User: The target is a LicD family protein from the Telluria group.

Target sequence: MVIAMKKADFPPLWPPGIHAVTLDELQAVAVTPFLADARRAIIFASFKQWIQKLQSLHVHAILWIDGSFLTAKYGPDDIDCIMWNPSAGIDLTDEQKLNVRALTDRNTVGRRFHVDFYMEAPCPGEMLHRQAYFKGLFGFQHDGKTPKGFVELTI

Starting minibinder: MEKRELTEKEKQRIYAFAIPFLKLMAKNRDEEVKKKYGEAFEKLFPGFEMEYHEDDEGNPYVEVKPIN

Co-folded model of the target and the binder:
């Protein structure tokens, strides 16, 4: 098996397509191989905390993850993602509902967890259009022409 | 001795391991980086070795092959 790269800025870590991953698989590809990148370890640990807090409140969603975190760039600032159609548990206390609201507030999540996310909850008739938009945005490198991969995490 | 074939998941894991290494080597050839990644590779992918090379233009690449 031969692996080569040209002197490019930041090659993507996944081949073209949408790749379903677990947190462990995401870590194994985007964190573990970066032996000298303390920033990746920090932002992933923070991202994992955010996911665990959402799961403890029974928030379910599909996340599409992209950005420089899925490239060879050293020291990415955050993890970019789309949160699709989040739902929460039905028996939450008032305190738990406030926590869900804080954990789904873009500014709070960005400051606390270093996650830059957008929430997308389109009506069923708009779902195809919104997904096509983000497939176009995430599925290509910066040149807008070269396909690349991104990942999907179900929580 | 014949070695097992790599699965597609294993190939992707090896690719993702190699790319950060090749990026560092393309920026500045560093024997400490080469040693560190070589040792980590042996732990993560037992039964395989990663050999570092440069092409005619000085671009780094690796060959991953079974240990004989």
């Amino acid at each position: 098996m031969v692996i080569a790269m040209k002197k490019a800025d930041f090659p993507p870590l996944w081949p073209p397509g949408i790749h379903a991953v677990t947190l462990d698989e995401l870590q194994a590809v985007a964190v573990t191989p970066f032996l000298a990148d303390a920033r990746r370890a920090i932002i992933f640990a923070s991202f994992k905390q955010w996911i665990q807090k959402l799961q403890s409140l029974h928030v379910h969603a599909i996340l599409w993850i992209d950005g420089s975190f899925l490239t060879a760039k050293y020291g990415p600032d955050d993890i970019d993602c789309i949160m699709w159609n989040p739902s929460a548990g039905i028996d939450l206390t008032d305190e738990q509902k406030l926590n869900v609201r804080a954990l789904t507030d873009r500014n709070t999540v960005g400051r606390r967890f270093h996650v830059d996310f957008y929430m997308e909850a389109p009506c069923p008739g708009e779902m195809l259009h919104r997904q096509a938009y983000f497939k176009g945005l995430f599925g290509f490198q910066h040149d807008g022409k070269t396909p690349k991969g991104f990942v999907e995490l179900t929580i | 001795m014949e070695k097992r074939e790599l699965t597609e998941k294993e190939k992707q894991r090896i690719y993702a391991f190699a790319i950060p290494f090749l990026k560092l080597m393309a920026k500045n050839r560093d024997e400490e980086v080469k040693k560190k990644y070589g040792e980590a590779f042996e732990k993560l992918f037992p039964g395989f070795e990663m050999e570092y090379h440069e092409d005619d233009e000085g671009n780094p690449y690796v060959e991953v092959k079974p240990i004989n």

All structures and binding changes here are computed predictions, not measurements.

Consider K23M with R29P. The binder's Lys23, in helix 1, lies against target Met5 and Phe10 and hydrogen-bonds to the backbone of Asp9, while its loop residue Arg29 has no stable target contact. Does the pair raise, lower, or preserve binding?

Model: It raises predicted binding, so this variant becomes the incumbent, the design to build on. Met23 gives up the hydrogen bond, keeps target Met5 and Phe10, and adds Ala72. Binder Leu44 also meets target Thr32. Methionine probably suits this nonpolar patch better than a charged lysine, though neither replacement can be credited alone.

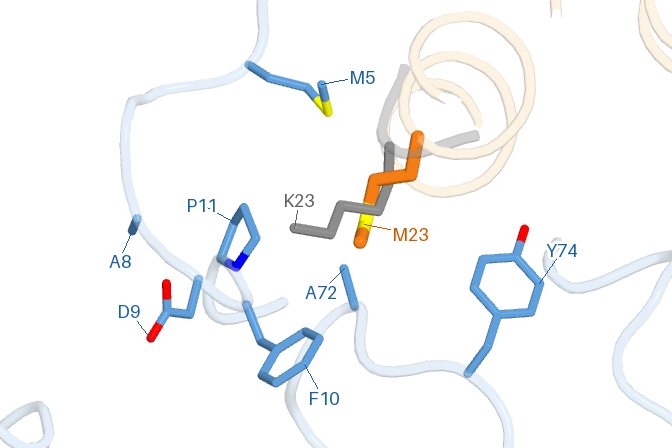
K23M is shown near target Met5, Phe10 and Ala72, with the old side chain gray, the new one orange and target residues blue. Dashes in these pictures mark polar contacts in a single prediction; only those that persist from model to model count as bonds in the text.

User: In binder helix 1, Leu22 touches target Ile3, Ala4 and Met5, and Leu24 touches target Tyr74. Is the effect of L22M with L24N on affinity positive, negative, or null?

Model: Negative, by prediction, and the incumbent stays. The variant cannot be placed reliably on the target, so its contacts are unknown. Polar asparagine may cover the tyrosine ring poorly, or flexible methionine may fit less snugly than leucine.

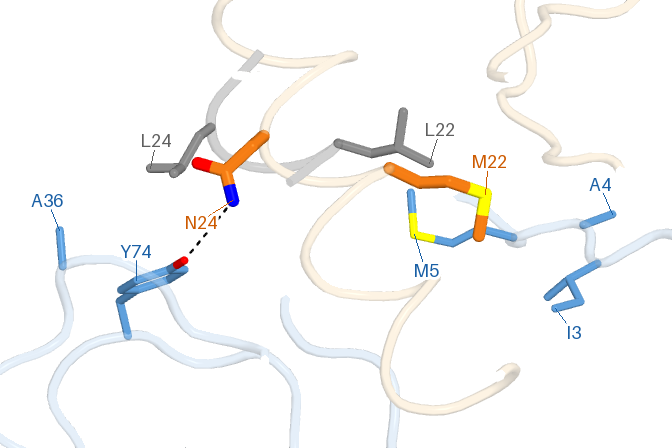
L22M and L24N are shown with target Ile3, Ala4, Met5 and Tyr74.

User: Phe21, in binder helix 1, only grazes target Tyr74. How should the F21Y variant rank against the incumbent?

Model: Level with it in predicted binding, so the replacement is not kept. Tyr21 makes the same glancing contact, and its added hydroxyl seems to find no partner on the target.

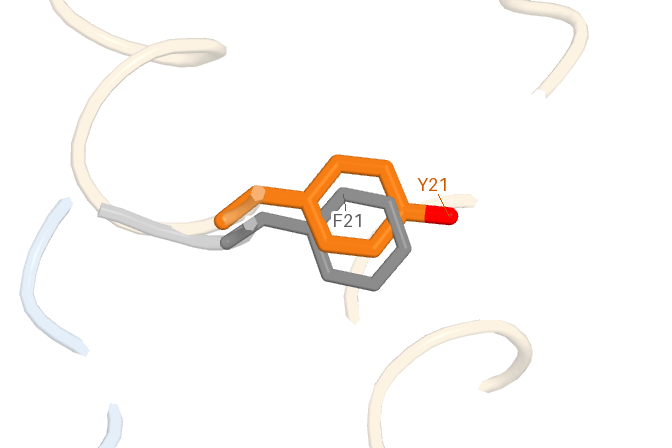
F21Y is shown with no target residue close enough to draw.

User: Binder Leu24 rests on target Tyr74. Does L24I alone make the binder bind better?

Model: No, it is predicted to bind worse, and leucine stays. No dependable bound arrangement emerges. Isoleucine is just as large and similarly nonpolar but branches closer to the backbone, which suggests that shape matters here.

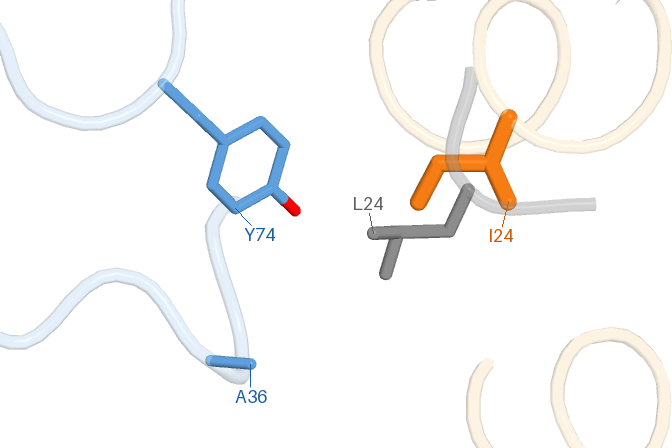
L24I is shown beside target Ala36 and Tyr74.

User: Pro20, in binder helix 1, contacts target Pro33, Phe34 and Tyr74, and its backbone hydrogen-bonds to that tyrosine. Describe how the P20A variant binds compared with the incumbent.

Model: It is predicted to bind far more tightly and becomes the incumbent. Ala20 no longer packs against target Tyr74 but keeps the hydrogen bond, along with Pro33 and Phe34. New packing appears along the helix, where binder Lys9, Arg13 and Ala16 meet target Glu25, Ala28 and Pro33, respectively. Proline lacks the backbone NH that a helix uses for hydrogen bonding, so alanine plausibly lets a more regular helix settle onto the target.

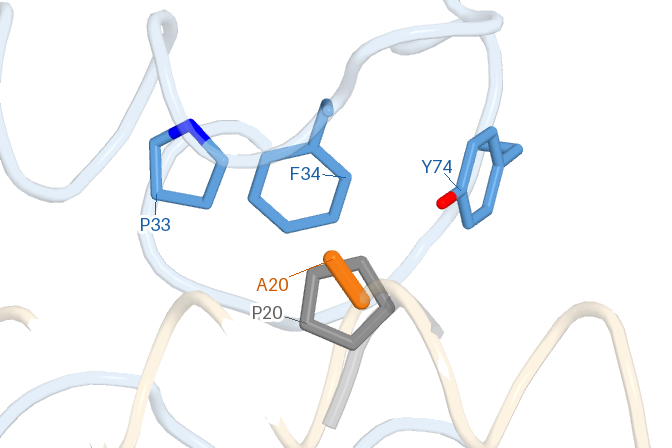
P20A is shown with target Pro33, Phe34 and Tyr74.

User: Consider R13K with Y15F, both in binder helix 1. Arg13 touches target Ala28, and Tyr15 touches target Ile3. Do they raise, lower, or preserve binding?

Model: They lower computed binding, so neither is kept. Lys13 still reaches target Ala28, and Phe15 touches target Leu13 as well as Ile3. These contacts do not explain the decline, and either replacement could be responsible.

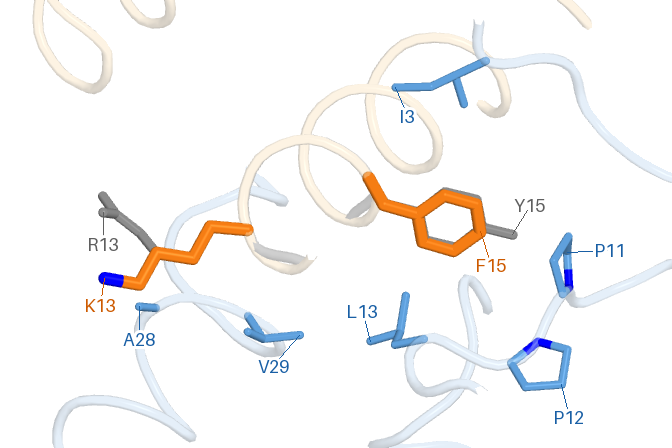
R13K and Y15F are shown with target Ile3, Leu13, Ala28 and Val29.

User: Ala16, in binder helix 1, sits against target Val29 and Pro33. Is the effect of A16D on affinity positive, negative, or null?

Model: Strongly negative in the prediction, so alanine stays. The variant has no trustworthy position on the target. Aspartate probably forces a larger, charged group into a tight nonpolar spot, where it would lose its surrounding water without compensation.

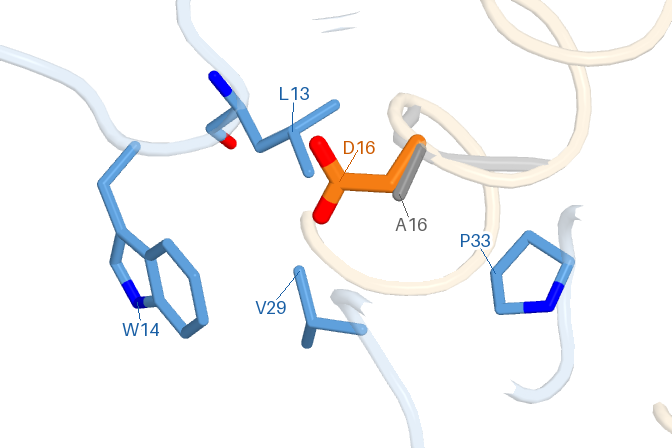
The A16D variant is laid onto the earlier design's pose, near target Leu13, Trp14, Val29 and Pro33.

User: Gln12, in binder helix 1, hydrogen-bonds to the backbone of target Leu13 and touches Trp14 and Val29. Where should Q12I rank against the incumbent?

Model: Above it in predicted binding, making this the new incumbent. Ile12 loses the hydrogen bond but contacts target Pro15 alongside Trp14 and Val29, and binder Tyr15 picks up target Leu13. Better coverage of this hydrophobic patch likely outweighs a hydrogen bond that water could also supply.

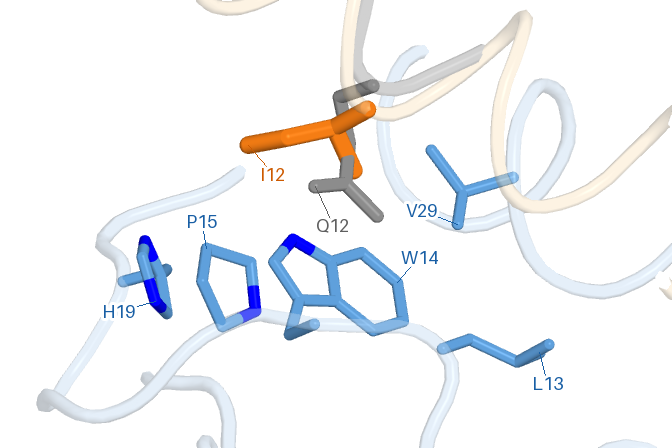
Q12I is shown with target Leu13, Trp14, Pro15 and Val29.

User: Ile14, in binder helix 1, leans on target Met1. Does I14V improve binding?

Model: No, modelled binding stays about the same, and the incumbent stands. Val14 still reaches target Met1, so isoleucine's extra carbon appears to add little.

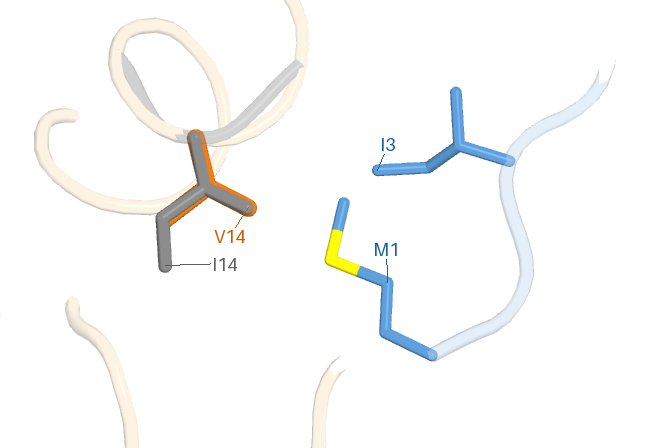
I14V is shown beside target Met1 and Ile3.

User: Lys34, in binder helix 2, makes no lasting contact with the target. Describe how the K34E variant binds compared with the incumbent.

Model: It is expected to bind much as the incumbent does and is not carried forward. Glu34 does not engage the target either, which probably explains why reversing the charge matters so little.

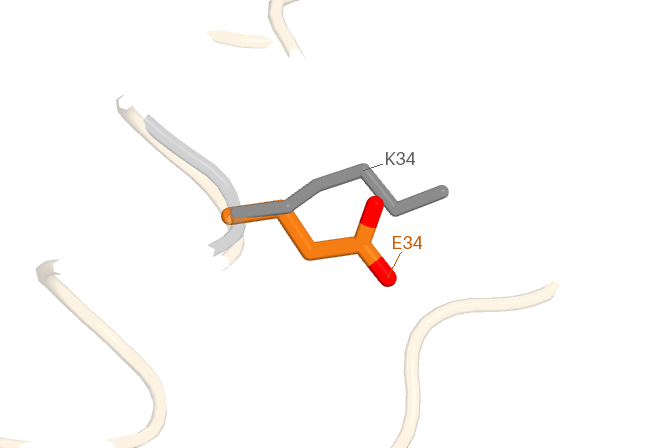
K34E is shown with no target residue near enough to include.

User: Consider A16F with L22D. Binder Ala16 lies against target Val29 and Pro33, and binder Leu22 against target Ile3, Ala4 and Met5. Does this raise, lower, or preserve binding?

Model: It lowers predicted binding sharply, and both replacements are dropped. The modelled complex is too uncertain to assign contacts. Phenylalanine may be too bulky for the space alanine occupies, while aspartate would bring a charge to a nonpolar surface. Their separate effects are unknown.

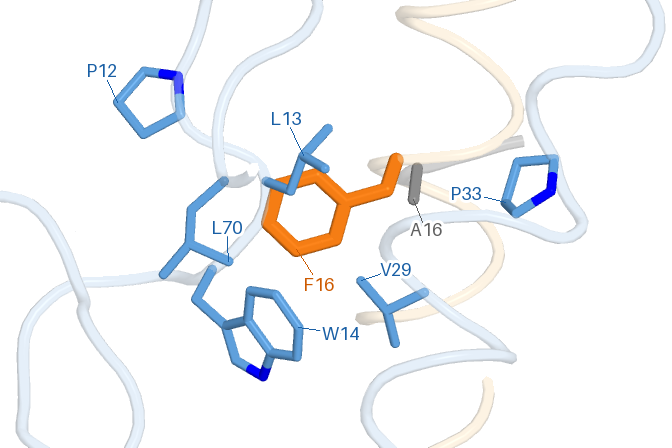
A16F is shown with the variant laid onto the earlier design's pose, near target Leu13, Trp14, Val29 and Pro33.

User: Glu49, in binder strand 1, has no consistent partner on the target. Is the effect of E49K on affinity positive, negative, or null?

Model: Essentially null, as computed, so the incumbent is unchanged. Lys49 finds no partner either, suggesting that this position lies outside the interface.

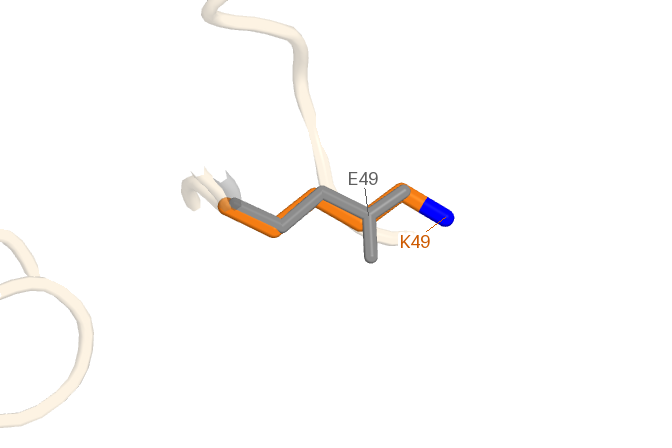
E49K is shown without target residues, as none is close enough.

User: Binder Arg13 touches target Ala28. How should the R13Y variant rank against the incumbent?

Model: Below it in predicted binding, so arginine stays. Tyr13 touches both Ala28 and Val29 of the target, so added contact does not guarantee improvement. The cause is unclear. The earlier variant with lysine here kept the positive charge and also fell behind, although it carried another replacement.

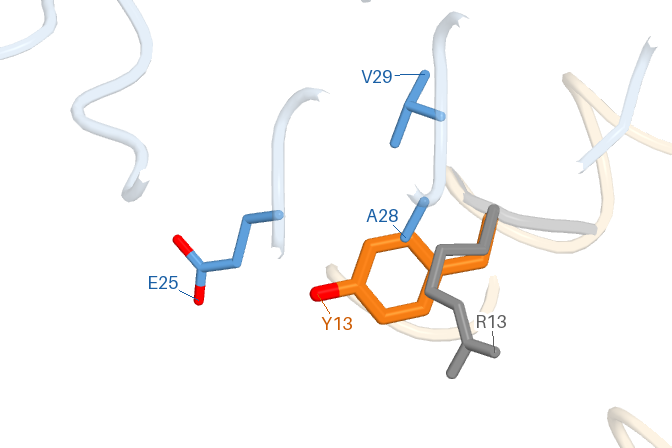
R13Y is shown with target Glu25, Ala28 and Val29.

User: Val62, in binder strand 2, touches target Ile3, and their backbones share a hydrogen bond. Does V62Y make the binder bind better?

Model: No, it is predicted to bind far worse, and valine stays. Tyr62 has no stable target contact, and binder Lys36 loses its contact with target Leu35. The large ring probably cannot fit where the strands pair, and may shift the binder enough to disturb helix 2's contact as well.

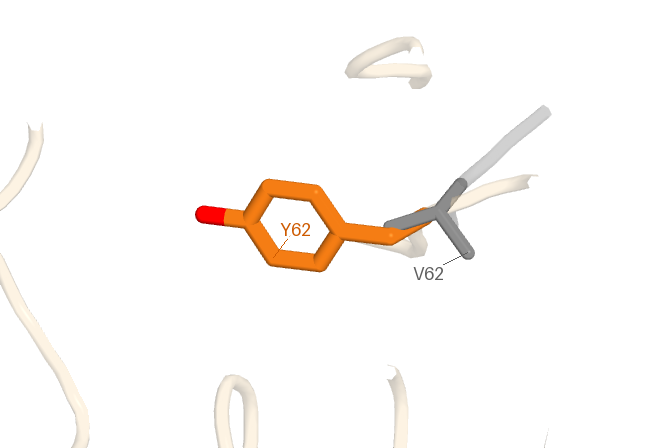
V62Y is shown with the old binder laid onto the new pose and no target residue close enough to draw.

User: Next to it, binder Tyr61 covers target Val2 and Ala4. Describe how the Y61T variant binds compared with the incumbent.

Model: Its predicted binding is about the same, so it is not adopted. Thr61 keeps target Ala4, while binder Glu63 takes up the contact with target Val2. That exchange, together with threonine's preference for strands, may offset the loss of the ring.

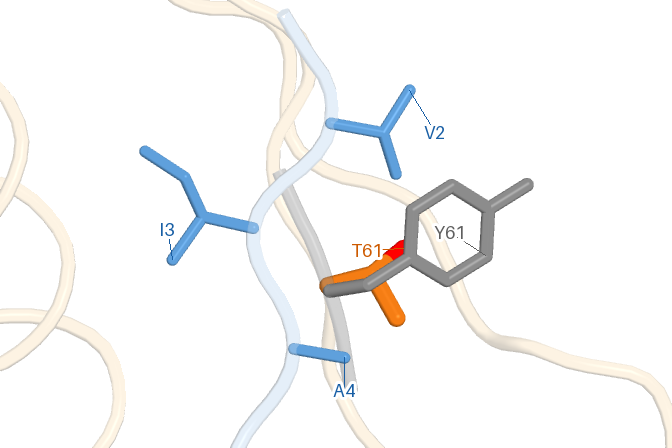
Y61T is shown with target Val2, Ile3 and Ala4.

User: Consider A20T with L24Y. Binder Ala20 touches target Pro33 and Phe34 and makes a backbone hydrogen bond to target Tyr74, on which binder Leu24 rests. Does the pair raise, lower, or preserve binding?

Model: It greatly lowers predicted binding, and the incumbent holds. Thr20 touches target Pro33, Phe34 and Tyr74 but lacks the hydrogen bond. Tyr24 reaches target Ala36 and Tyr74, and binder Ala40 gains target Leu35. However, binder Ala16 loses target Pro33, binder Met23 loses target Tyr74, and binder Tyr37 loses its hydrogen bond to the Pro33 backbone. The larger side chains may wedge helix 1 out of position, though neither can be blamed alone.

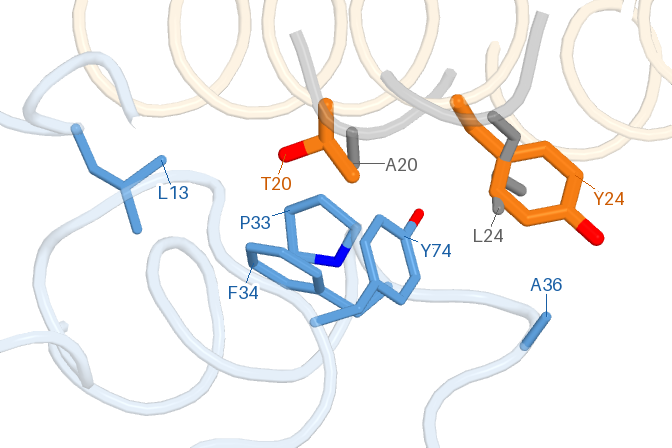
A20T and L24Y are shown with target Pro33, Phe34, Ala36 and Tyr74.

User: Which design is best overall, and what does this target want from a binder?

Model: The best carries Q12I, P20A, K23M and R29P. It is predicted to bind far better than the start, with a confidently modelled interface.

Final sequence: MEKRELTEKEKIRIYAFAIAFLMLMAKNPDEEVKKKYGEAFEKLFPGFEMEYHEDDEGNPYVEVKPIN

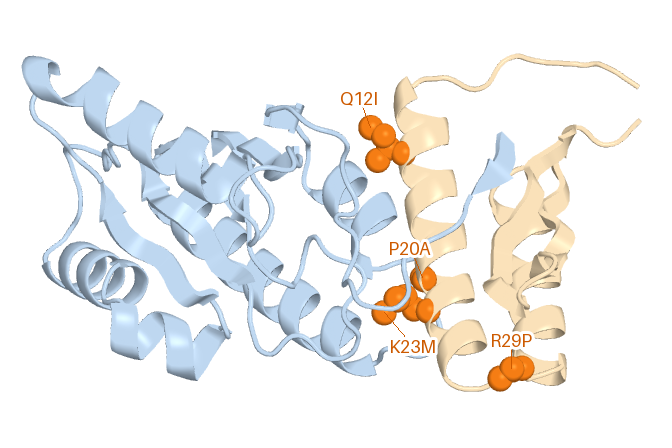
The whole final complex is shown with the target pale blue, the binder pale orange and side chains that differ from the start as orange spheres.

The predictions favor a largely nonpolar face on binder helix 1, with small residues at its center. Alanine suits positions 16 and 20, against target Val29, Pro33 and Phe34. Larger hydrophobic side chains flank them: Ile12 by target Trp14 and Pro15, Leu22 by target Ile3 and Met5, Leu24 on target Tyr74, and probably Met23 by target Phe10. Arginine is the preferred residue of those tried at 13.

The favored design also pairs the backbones of binder Val62 and Val64 with target Ile3 and Met1. It retains binder Lys9's salt bridge to target Glu25 and binder Tyr37's hydrogen bonds to target Pro33, Leu35 and Tyr74, though no variant replaces either binder residue.

The predictions argue against aspartate at binder position 16, proline at 20, isoleucine at 24 and tyrosine at 13 or 62. Paired replacements also caution, less conclusively, against bulk at 16 or 20 and charge at 22. Positions 14, 21, 34, 49 and 61 tolerate the replacements tried, with no predicted gain.